Designing a minibinder for a Prevotella thioesterase domain-containing protein

Target sequence: MDSKHIINPWKEVEGYDCFGCSPDNPLGLHMEFQEEGEDIVCHWHPQAHFQGWVNTMHGGILSTLCDETAGWVVFRKLQTTGVTTRLDVHYKKPVMTTDDTITIRGHVIGQKRNLVTVAVTIQNQCGDTCVTCEATYYTFPPEKAREMGFTHCRVEGE

Starting binder sequence: GDDDEELEDLMDMAIDILEEYGEDMSFEELKEEFRFFFNIYFAASPSKKDKEEKDKMFEKLMRLLREYARKREEEESQ

Modelled complex:
């Protein structure tokens, strides 16, 4: 399964400084995304300053990783933007701030017109599923998305 | 024009919310669910509408949504 880098569709948008994905937000998570078939994937490195309990990732940061990934599923698979309305997050195993690369993976599991459900998982380096999430996303019509600065979300080579 | 397009976009949102959550929520709960989307819709890009114009549009949309819901129930009863 080929993994293709997803080109950030927001980089040229005035005022863009997303906590999740902006490379220029000094306080941000700096998430980058790849497309692997139906999946949108982020490989991410925990860091000590994101702790909740000592050496343990804050659950809120893990939820943010899920939310951002769901958003990028919408950008790439539905070629629009929108807003998260619900996150149903289940924490199954701790993610340690000392873990190496974790993998956040998302894909569409349902769609009724503009309401989209995205399943997201976080796996540690050993392949354990540490977090599962179902995100409900409302998508905007293409013309509204363009008003918000979204045009298209491409992978390398497109 | 722009008002017609916004009304169509927002009515589609309202219908989607009703269709997804209508069996689980009262109409007042659906209204508050939609109000979030309504506010985001206008906050996400520049709008020429003032607060009074937005309030009027919101109330129009809720009246139309209630009529849509009533009509749906009548059709199911036939």
């Amino acid at each position: 399964m080929d993994s293709k880098h997803i080109i950030n569709p927001w980089k040229e948008v005035e005022g863009y400084d997303c906590f999740g994905c902006s490379p220029d937000n000094p306080l941000g998570l700096h998430m980058e995304f790849q497309e692997e078939g139906e999946d949108i994937v982020c490989h991410w490195h925990p860091q000590a300053h994101f702790q909740g309990w000592v050496n343990t990732m804050h659950g809120g940061i893990l939820s943010t990783l899920c939310d951002e990934t769901a958003g990028w599923v919408v950008f790439r698979k539905l070629q629009t933007t929108g807003v998260t309305t619900r996150l149903d997050v289940h924490y199954k195993k701790p993610v340690m701030t000392t873990d190496d690369t974790i993998t956040i993976r998302g894909h569409v599991i349902g769609q009724k017109r503009n309401l989209v459900t995205v399943a997201v998982t976080i796996q540690n380096q050993c392949g354990d599923t540490c977090v599962t999430c179902e995100a409900t996303y409302y998508t905007f019509p293409p013309e509204k998305a363009r008003e918000m600065g979204f045009t298209h979300c491409r992978v390398e080579g497109e | 024009g722009d008002d017609d397009e916004e009304l169509e976009d927002l009515m589609d949102m309202a219908i989607d919310i009703l269709e997804e959550y209508g069996e689980d929520m009262s109409f007042e709960e659906l209204k508050e669910e939609f109000r979030f989307f309504f506010n985001i819709y206008f906050a996400a890009s520049p709008s020429k509408k003032d607060k009074e114009e937005k309030d009027k549009m919101f109330e129009k949309l809720m009246r139309l949504l209630r009529e849509y819901a009533r009509k749906r129930e009548e059709e199911e009863s036939q």

All structures and binding effects described here are predicted by computer, not measured in a laboratory.

1. The binder's Glu5 sits near the target's like-charged Glu143, while its Glu19 makes no steady contact. Is binding gained or reduced with Glu5Lys and Glu19Asp? Prediction: gained, and this mutant becomes the running best. Lys5 only grazes Glu143, and Asp19 grazes target Lys112. Relief of charge repulsion may help, though the two changes are not separated.

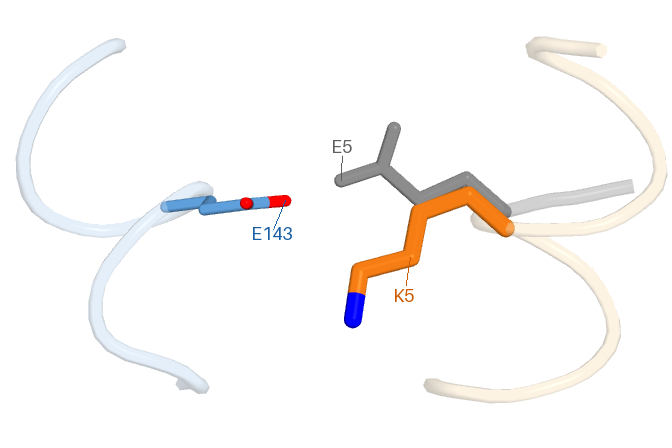
Glu5Lys near target Glu143, with the old side chain gray, the new one orange and target residues blue. The close-ups each come from a single predicted structure, whose polar contacts are dashed; the text follows the consensus of the predictions, so the two can differ.

2. Binder Asp9 rests on target Pro141, Tyr41 on Phe140 and Lys144, and Ser45 hydrogen-bonds to Lys144 and Glu147. Do Asp9Ile, Tyr41Trp and Ser45Asp leave binding intact? Prediction: no, they impair it severely. Ile9 and Trp41 both touch Pro141. Asp45 pairs with Lys144 but faces Glu147's negative charge, and binder Asp16 loses its hydrogen bonds to Asn114; either could be costly.

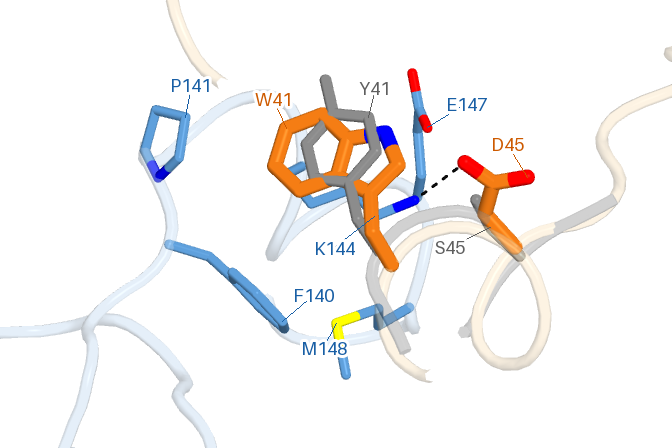
Tyr41Trp and Ser45Asp beside target Phe140, Pro141, Lys144 and Glu147.

3. Say we engineer Asp9Glu, Asp12Trp and Asp16Gly into the binder's first helix, where Asp9 touches target Pro141 and the other two form salt bridges with Arg113. Gain, loss or no real change? Prediction: a large loss. Trp12 lies against Arg113 and Asn114, Gly16 hardly reaches them, and Glu9 nears the like-charged Glu143. Losing both salt bridges probably hurts, and glycine tends to destabilize helices.

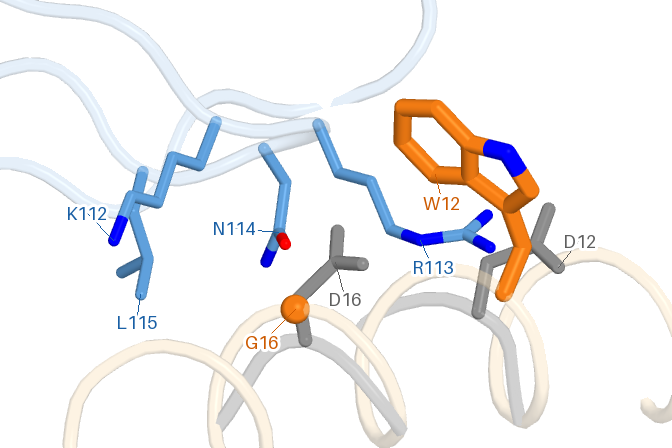
Asp16Gly and Asp12Trp beside target Arg113 and Asn114.

4. Binder Met13 contacts target Asn114, Leu115 and Tyr138, Glu33 bonds to Arg86 and Tyr138, and Ser45 to Lys144 and Glu147. Where does a mutant with Met13Leu, Glu33Gln and Ser45Tyr stand against the running best? Prediction: far behind. No reliable bound arrangement emerges, so contacts cannot explain why.

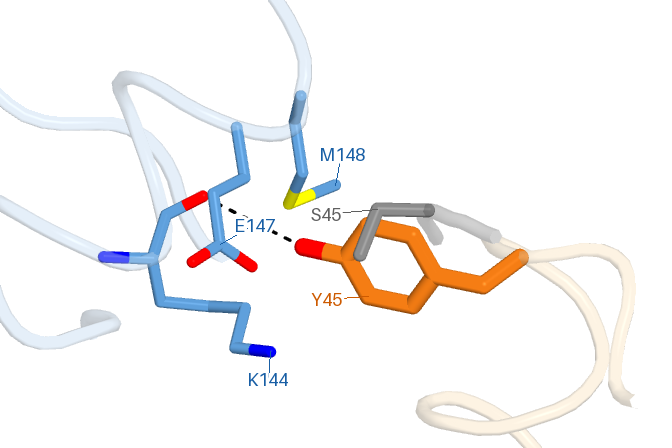
Ser45Tyr with target Lys144, Glu147 and Met148.

5. Binder Asp16 bonds to Arg113 and Asn114 in a target loop, and Tyr21 hydrogen-bonds to Arg86. Do Asp16Thr and Tyr21Phe improve recognition of the target? Prediction: no, recognition worsens. Thr16 only brushes the loop, and Phe21 lies against Leu115. Removing a charge and a hydroxyl group likely sacrifices useful polar bonds.

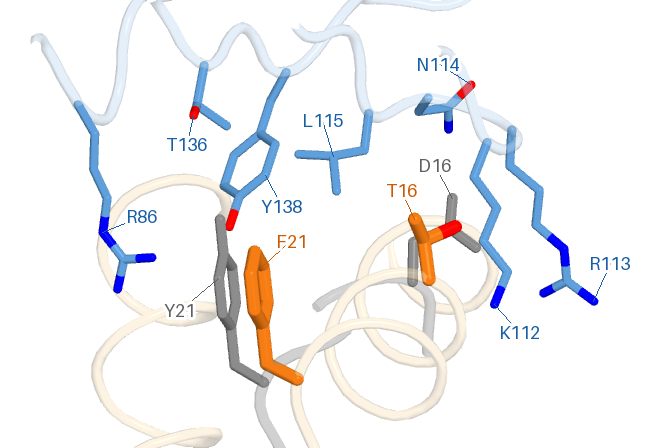
Asp16Thr and Tyr21Phe among target Arg86, Arg113, Asn114 and Leu115.

6. Binder Asp16 holds target Arg113 and Asn114, Glu33 holds Arg86 and Tyr138, and Ile40 touches Val83. Is binding gained or reduced with Asp16Glu, Glu33Gln and Ile40Arg? Prediction: reduced. Glu16 hydrogen-bonds to Tyr138 but forms no salt bridge, Gln33 loses steady contact, and Arg40 still touches Val83. Side-chain length may matter at position 16, as well as charge.

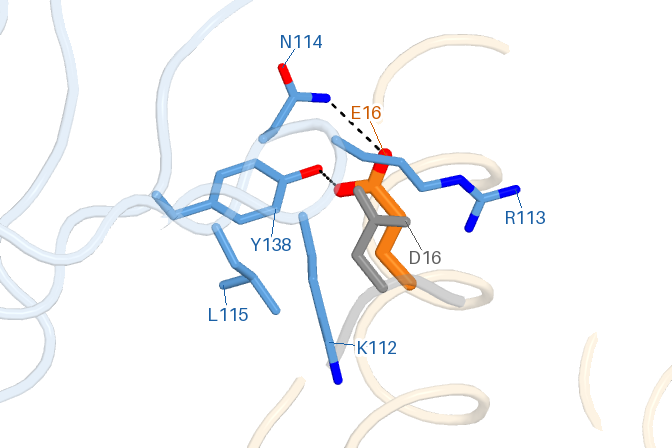
Asp16Glu beside target Arg113, Asn114 and Tyr138.

7. Binder Asp16 grips the target's Arg113 loop, while Phe37 and Tyr41 flank Phe140. Do Asp16Ala, Phe37Leu and Tyr41Ser leave binding intact? Prediction: no, it is badly impaired. The complex cannot be modelled with confidence. Shrinking three contacting side chains together may remove too much.

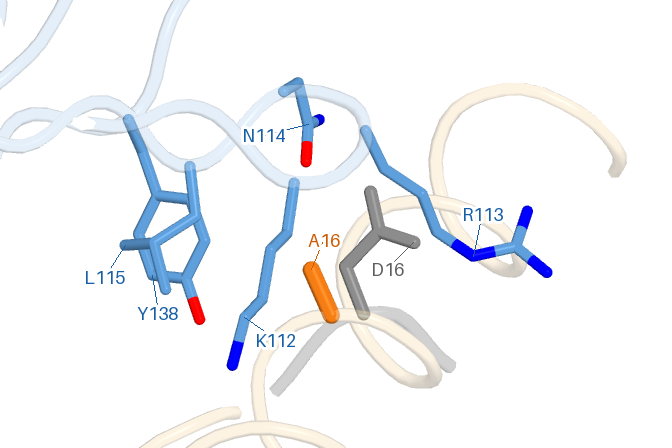
Asp16Ala with target Arg113, Asn114 and Leu115.

8. Say we introduce Asp2Gln, Asp24Glu and Tyr41Trp. Of these binder residues, only Tyr41 steadily touches the target, at Phe140 and Lys144. Gain, loss or no real change? Prediction: a gain, giving a new running best. Trp41 keeps those contacts, including a backbone hydrogen bond to Lys144, and adds Pro141. Gln2 and Glu24 make no steady contact, so the larger ring is the likeliest contributor. That suggests the second mutant suffered from its other changes.

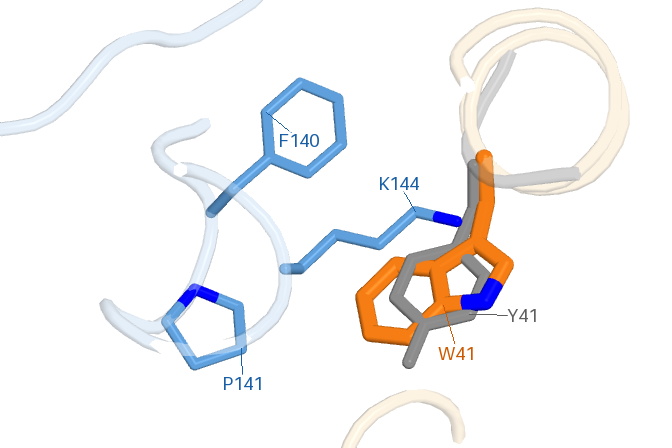
Tyr41Trp against target Phe140, Pro141 and Lys144.

9. Binder Glu6 has no steady partner, Glu33 bonds to target Arg86 and Tyr138, and Trp41 covers Phe140, Pro141 and Lys144. Where do Glu6Asp, Glu33Leu and Trp41Tyr place the binder relative to the running best? Prediction: far behind. Asp6 approaches the like-charged Glu147, Leu33 finds no lasting contact, and Tyr41 gives up Pro141. Each may contribute.

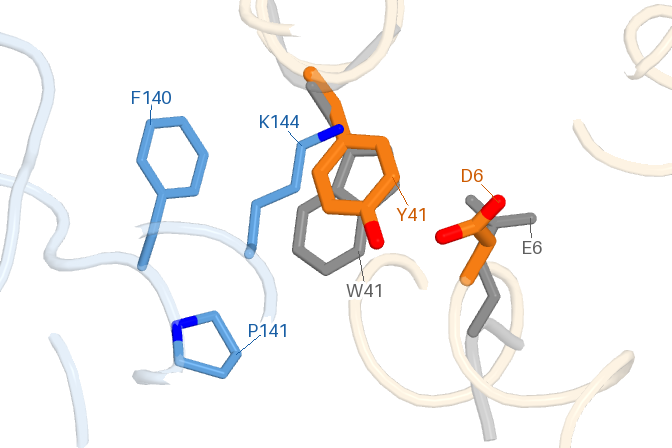
Trp41Tyr and Glu6Asp, with target Phe140, Pro141 and Lys144.

10. Binder Asp16 and Glu33 pair with target Arg113 and Arg86 respectively, and Ala44 touches Met148. Do Asp16Lys, Glu33Arg and Ala44Val improve recognition? Prediction: no, it becomes much worse. Val44 keeps its contact, but Lys16 puts positive charge beside Arg113 and Arg33 disengages. Reversing both charges opposite arginines is the probable cause.

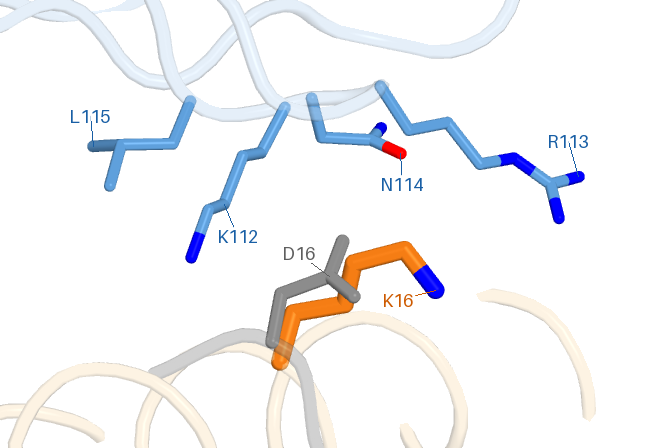
Asp16Lys beside target Arg113 and Asn114.

11. On the binder's second helix, Glu33 bonds to target Arg86, Phe37 contacts Val83, Tyr138 and Phe140, and Trp41 covers Phe140 and Pro141. Is binding gained or reduced with Glu33Ser, Phe37Gln and Trp41Asp? Prediction: greatly reduced. No dependable placement is found; polar replacements presumably suit this largely hydrophobic surface poorly.

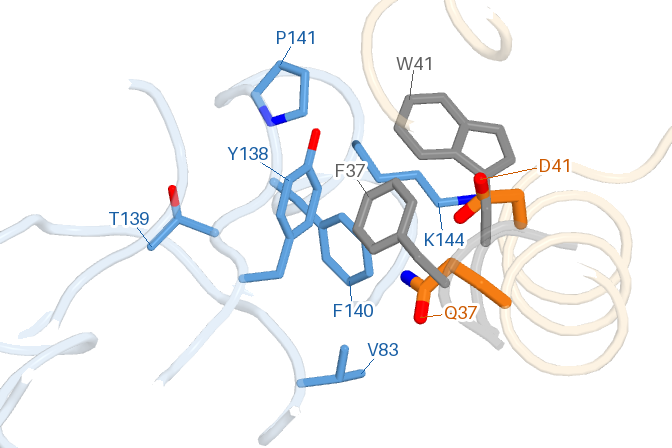
Trp41Asp and Phe37Gln with target Val83, Tyr138, Phe140 and Pro141.

12. Binder Glu33 bonds to target Arg86 and Tyr138, whereas Phe42 has no steady target contact. Do Glu33Leu and Phe42Met leave binding intact? Prediction: no, they impair it severely. The bound structure is too uncertain to reveal why, though Glu33's bonds may be missed when nothing replaces them.

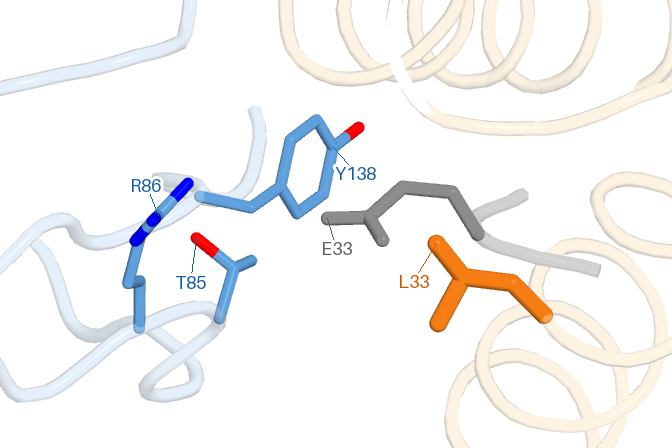
Glu33Leu with target Thr85, Arg86 and Tyr138.

13. Say we combine Glu33Leu with Phe36Arg, replacing the binder's partner for target Arg86 and a ring that lies on Val83 and Thr85. Gain, loss or no real change? Prediction: a large loss. Leu33 just skims Thr85, and Arg36 hydrogen-bonds to Thr84's backbone. That bond apparently cannot repay the lost packing and salt bridge.

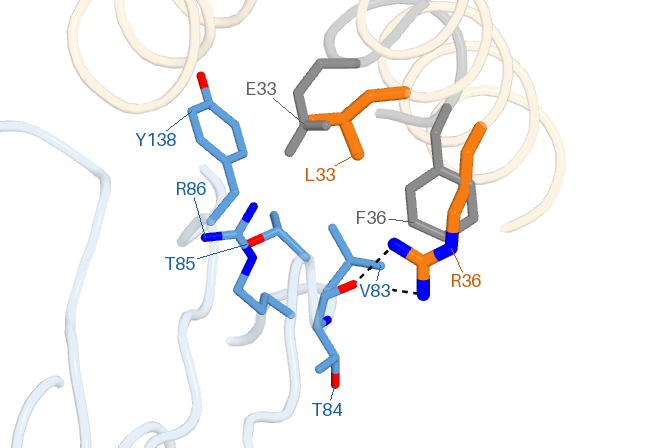
Phe36Arg and Glu33Leu beside target Val83, Thr84, Thr85 and Arg86.

14. Binder Glu20 touches target Leu115, Glu33 bonds to Arg86 and Tyr138, and Phe37 contacts Val83, Tyr138 and Phe140. Where does a mutant with Glu20Phe, Glu33Leu and Phe37Leu stand against the running best? Prediction: ahead, and it takes over that role. Phe20 spreads across Lys112, Leu115 and Thr136, Leu33 settles on Thr85, and Leu37 contacts Val83, Thr85 and Tyr138. Binder Glu24 now forms the salt bridge with Arg86. Broader nonpolar packing and this replacement bridge may explain why Leu33 is accommodated here, although no change is isolated.

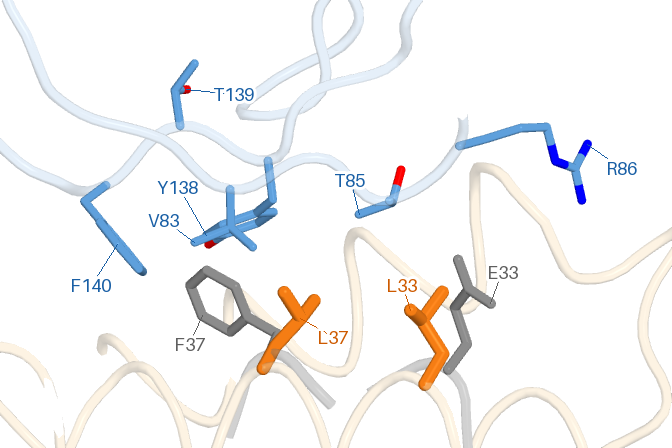
Phe37Leu and Glu33Leu beside target Val83, Thr85, Arg86 and Tyr138.

15. Binder Ala44 touches target Met148, and Ser77 has no steady partner. Do Ala44Tyr and Ser77Ala improve recognition? Prediction: no, it is about the same, and the changes are not kept. Tyr44 still touches Met148, while binder Ser45 loses its bonds to Lys144 and Glu147. The extra bulk seems to bring no net benefit.

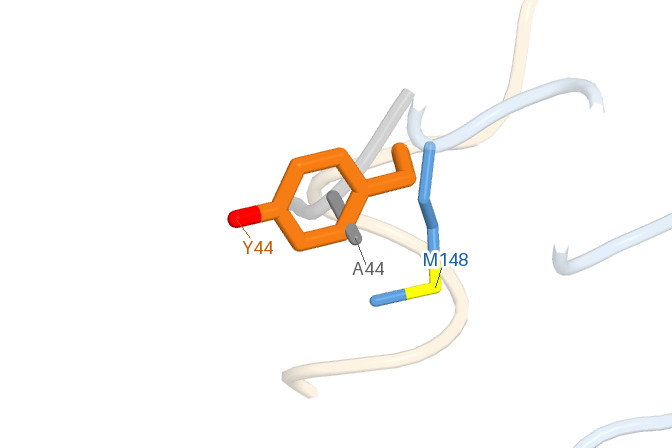
Ala44Tyr against target Met148.

16. Binder Asp16 bonds to target Arg113 and Asn114, Ile17 touches Leu115, and Leu33 touches Thr85. Is binding gained or reduced with Asp16Tyr, Ile17Lys and Leu33Ile? Prediction: sharply reduced. No trustworthy complex emerges, but removing an acid and adding a lysine plausibly suits this positively charged region badly.

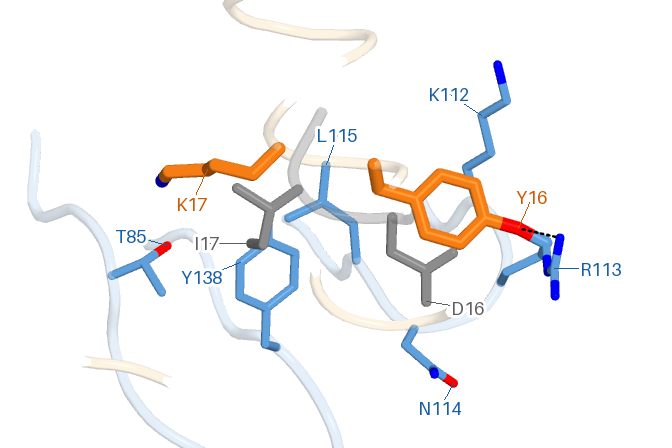
Asp16Tyr and Ile17Lys with target Lys112, Arg113, Asn114 and Leu115.

17. Binder Met25 grazes target Arg86, Phe36 rests on Val83, and Ala44 on Met148. Do Met25Ser, Phe36Glu and Ala44Tyr leave binding intact? Prediction: no, they impair it. Tyr44 retains Met148, but Ser25 and Glu36 make no steady contact. Since Tyr44 was tolerated earlier, losing Phe36's nonpolar contact is the leading suspect.

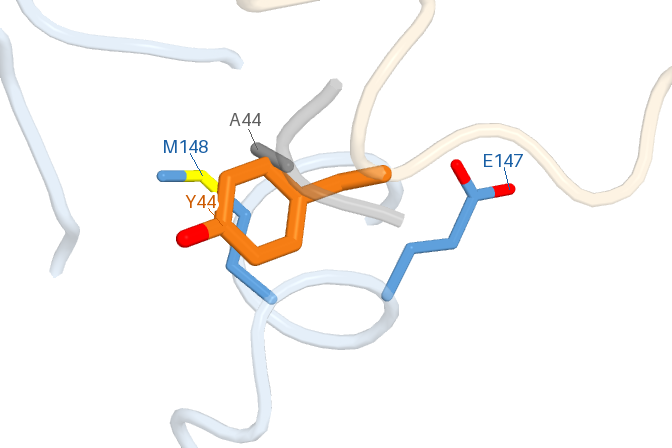
Ala44Tyr beside target Glu147 and Met148.

18. Say we make Gln2Met, Asp16Ser and Tyr21Ala, where binder Gln2 has no steady partner, Asp16 bonds to target Arg113 and Asn114, and Tyr21 contacts Thr85 and Arg86. Gain, loss or no real change? Prediction: a loss. Ser16 hydrogen-bonds to Asn114's backbone but cannot form a salt bridge, and neither Met2 nor Ala21 engages. Binder Glu24 also loses Arg86, so the two missing bridges and Tyr21's lost contacts probably account for the decline.

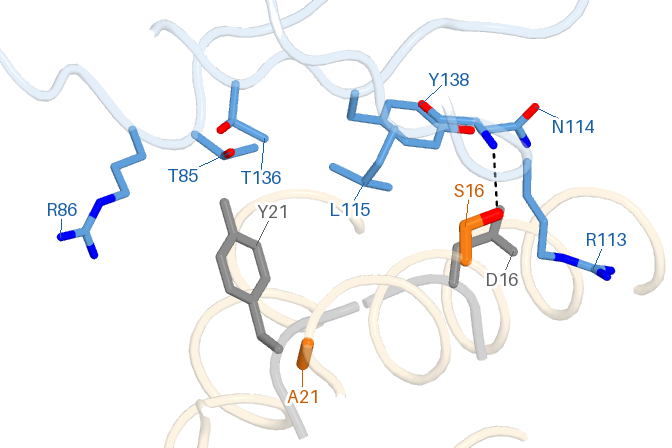
Asp16Ser and Tyr21Ala among target Thr85, Arg86, Arg113 and Asn114.

The best design overall is mutant 14, predicted to bind far better than the starting binder. It carries Asp2Gln, Glu5Lys, Glu19Asp, Glu20Phe, Asp24Glu, Glu33Leu, Phe37Leu and Tyr41Trp.

Final sequence: GQDDKELEDLMDMAIDILDFYGEEMSFEELKELFRFLFNIWFAASPSKKDKEEKDKMFEKLMRLLREYARKREEEESQ

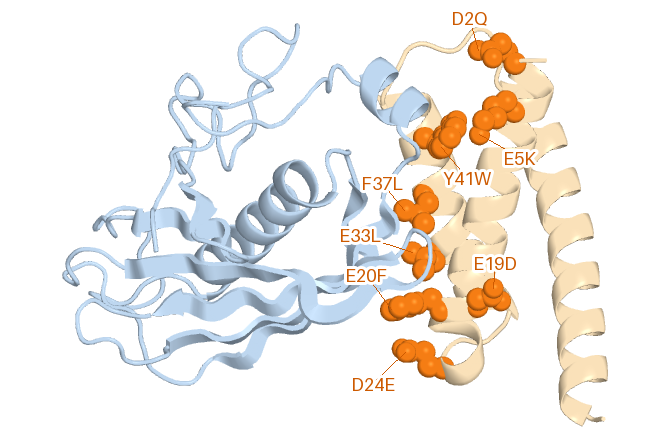
The final complex, with the target pale blue, the binder pale orange and side chains that differ from the start as orange spheres.

The predictions favor acids opposite the target's arginines: binder Asp12 and Asp16 for Arg113, and Glu24 or Glu33 for Arg86. Every mutant replacing Asp16 fares worse, even with glutamate, though each carries other changes. Tyr21 supplies a ring and a hydroxyl group beside target Thr85 and Arg86.

They also favor hydrophobic side chains across the target's strands: binder Met13 on Tyr138, Ile17 and Phe20 on Leu115, and Leu33, Phe36, Leu37 and Ile40 over Val83 and Thr85. A large aromatic residue, preferably tryptophan, suits position 41 against target Phe140 and Pro141. Position 44 needs no more than alanine.

The predictions discourage positive charge facing the target's arginines, acids near its Glu143 and Glu147, charged replacements for binder Phe36, and small polar residues at position 41. Giving up binder Glu33 is favored only in the mutant that adds Phe20 and Leu37, where Glu24 takes over the bridge to target Arg86.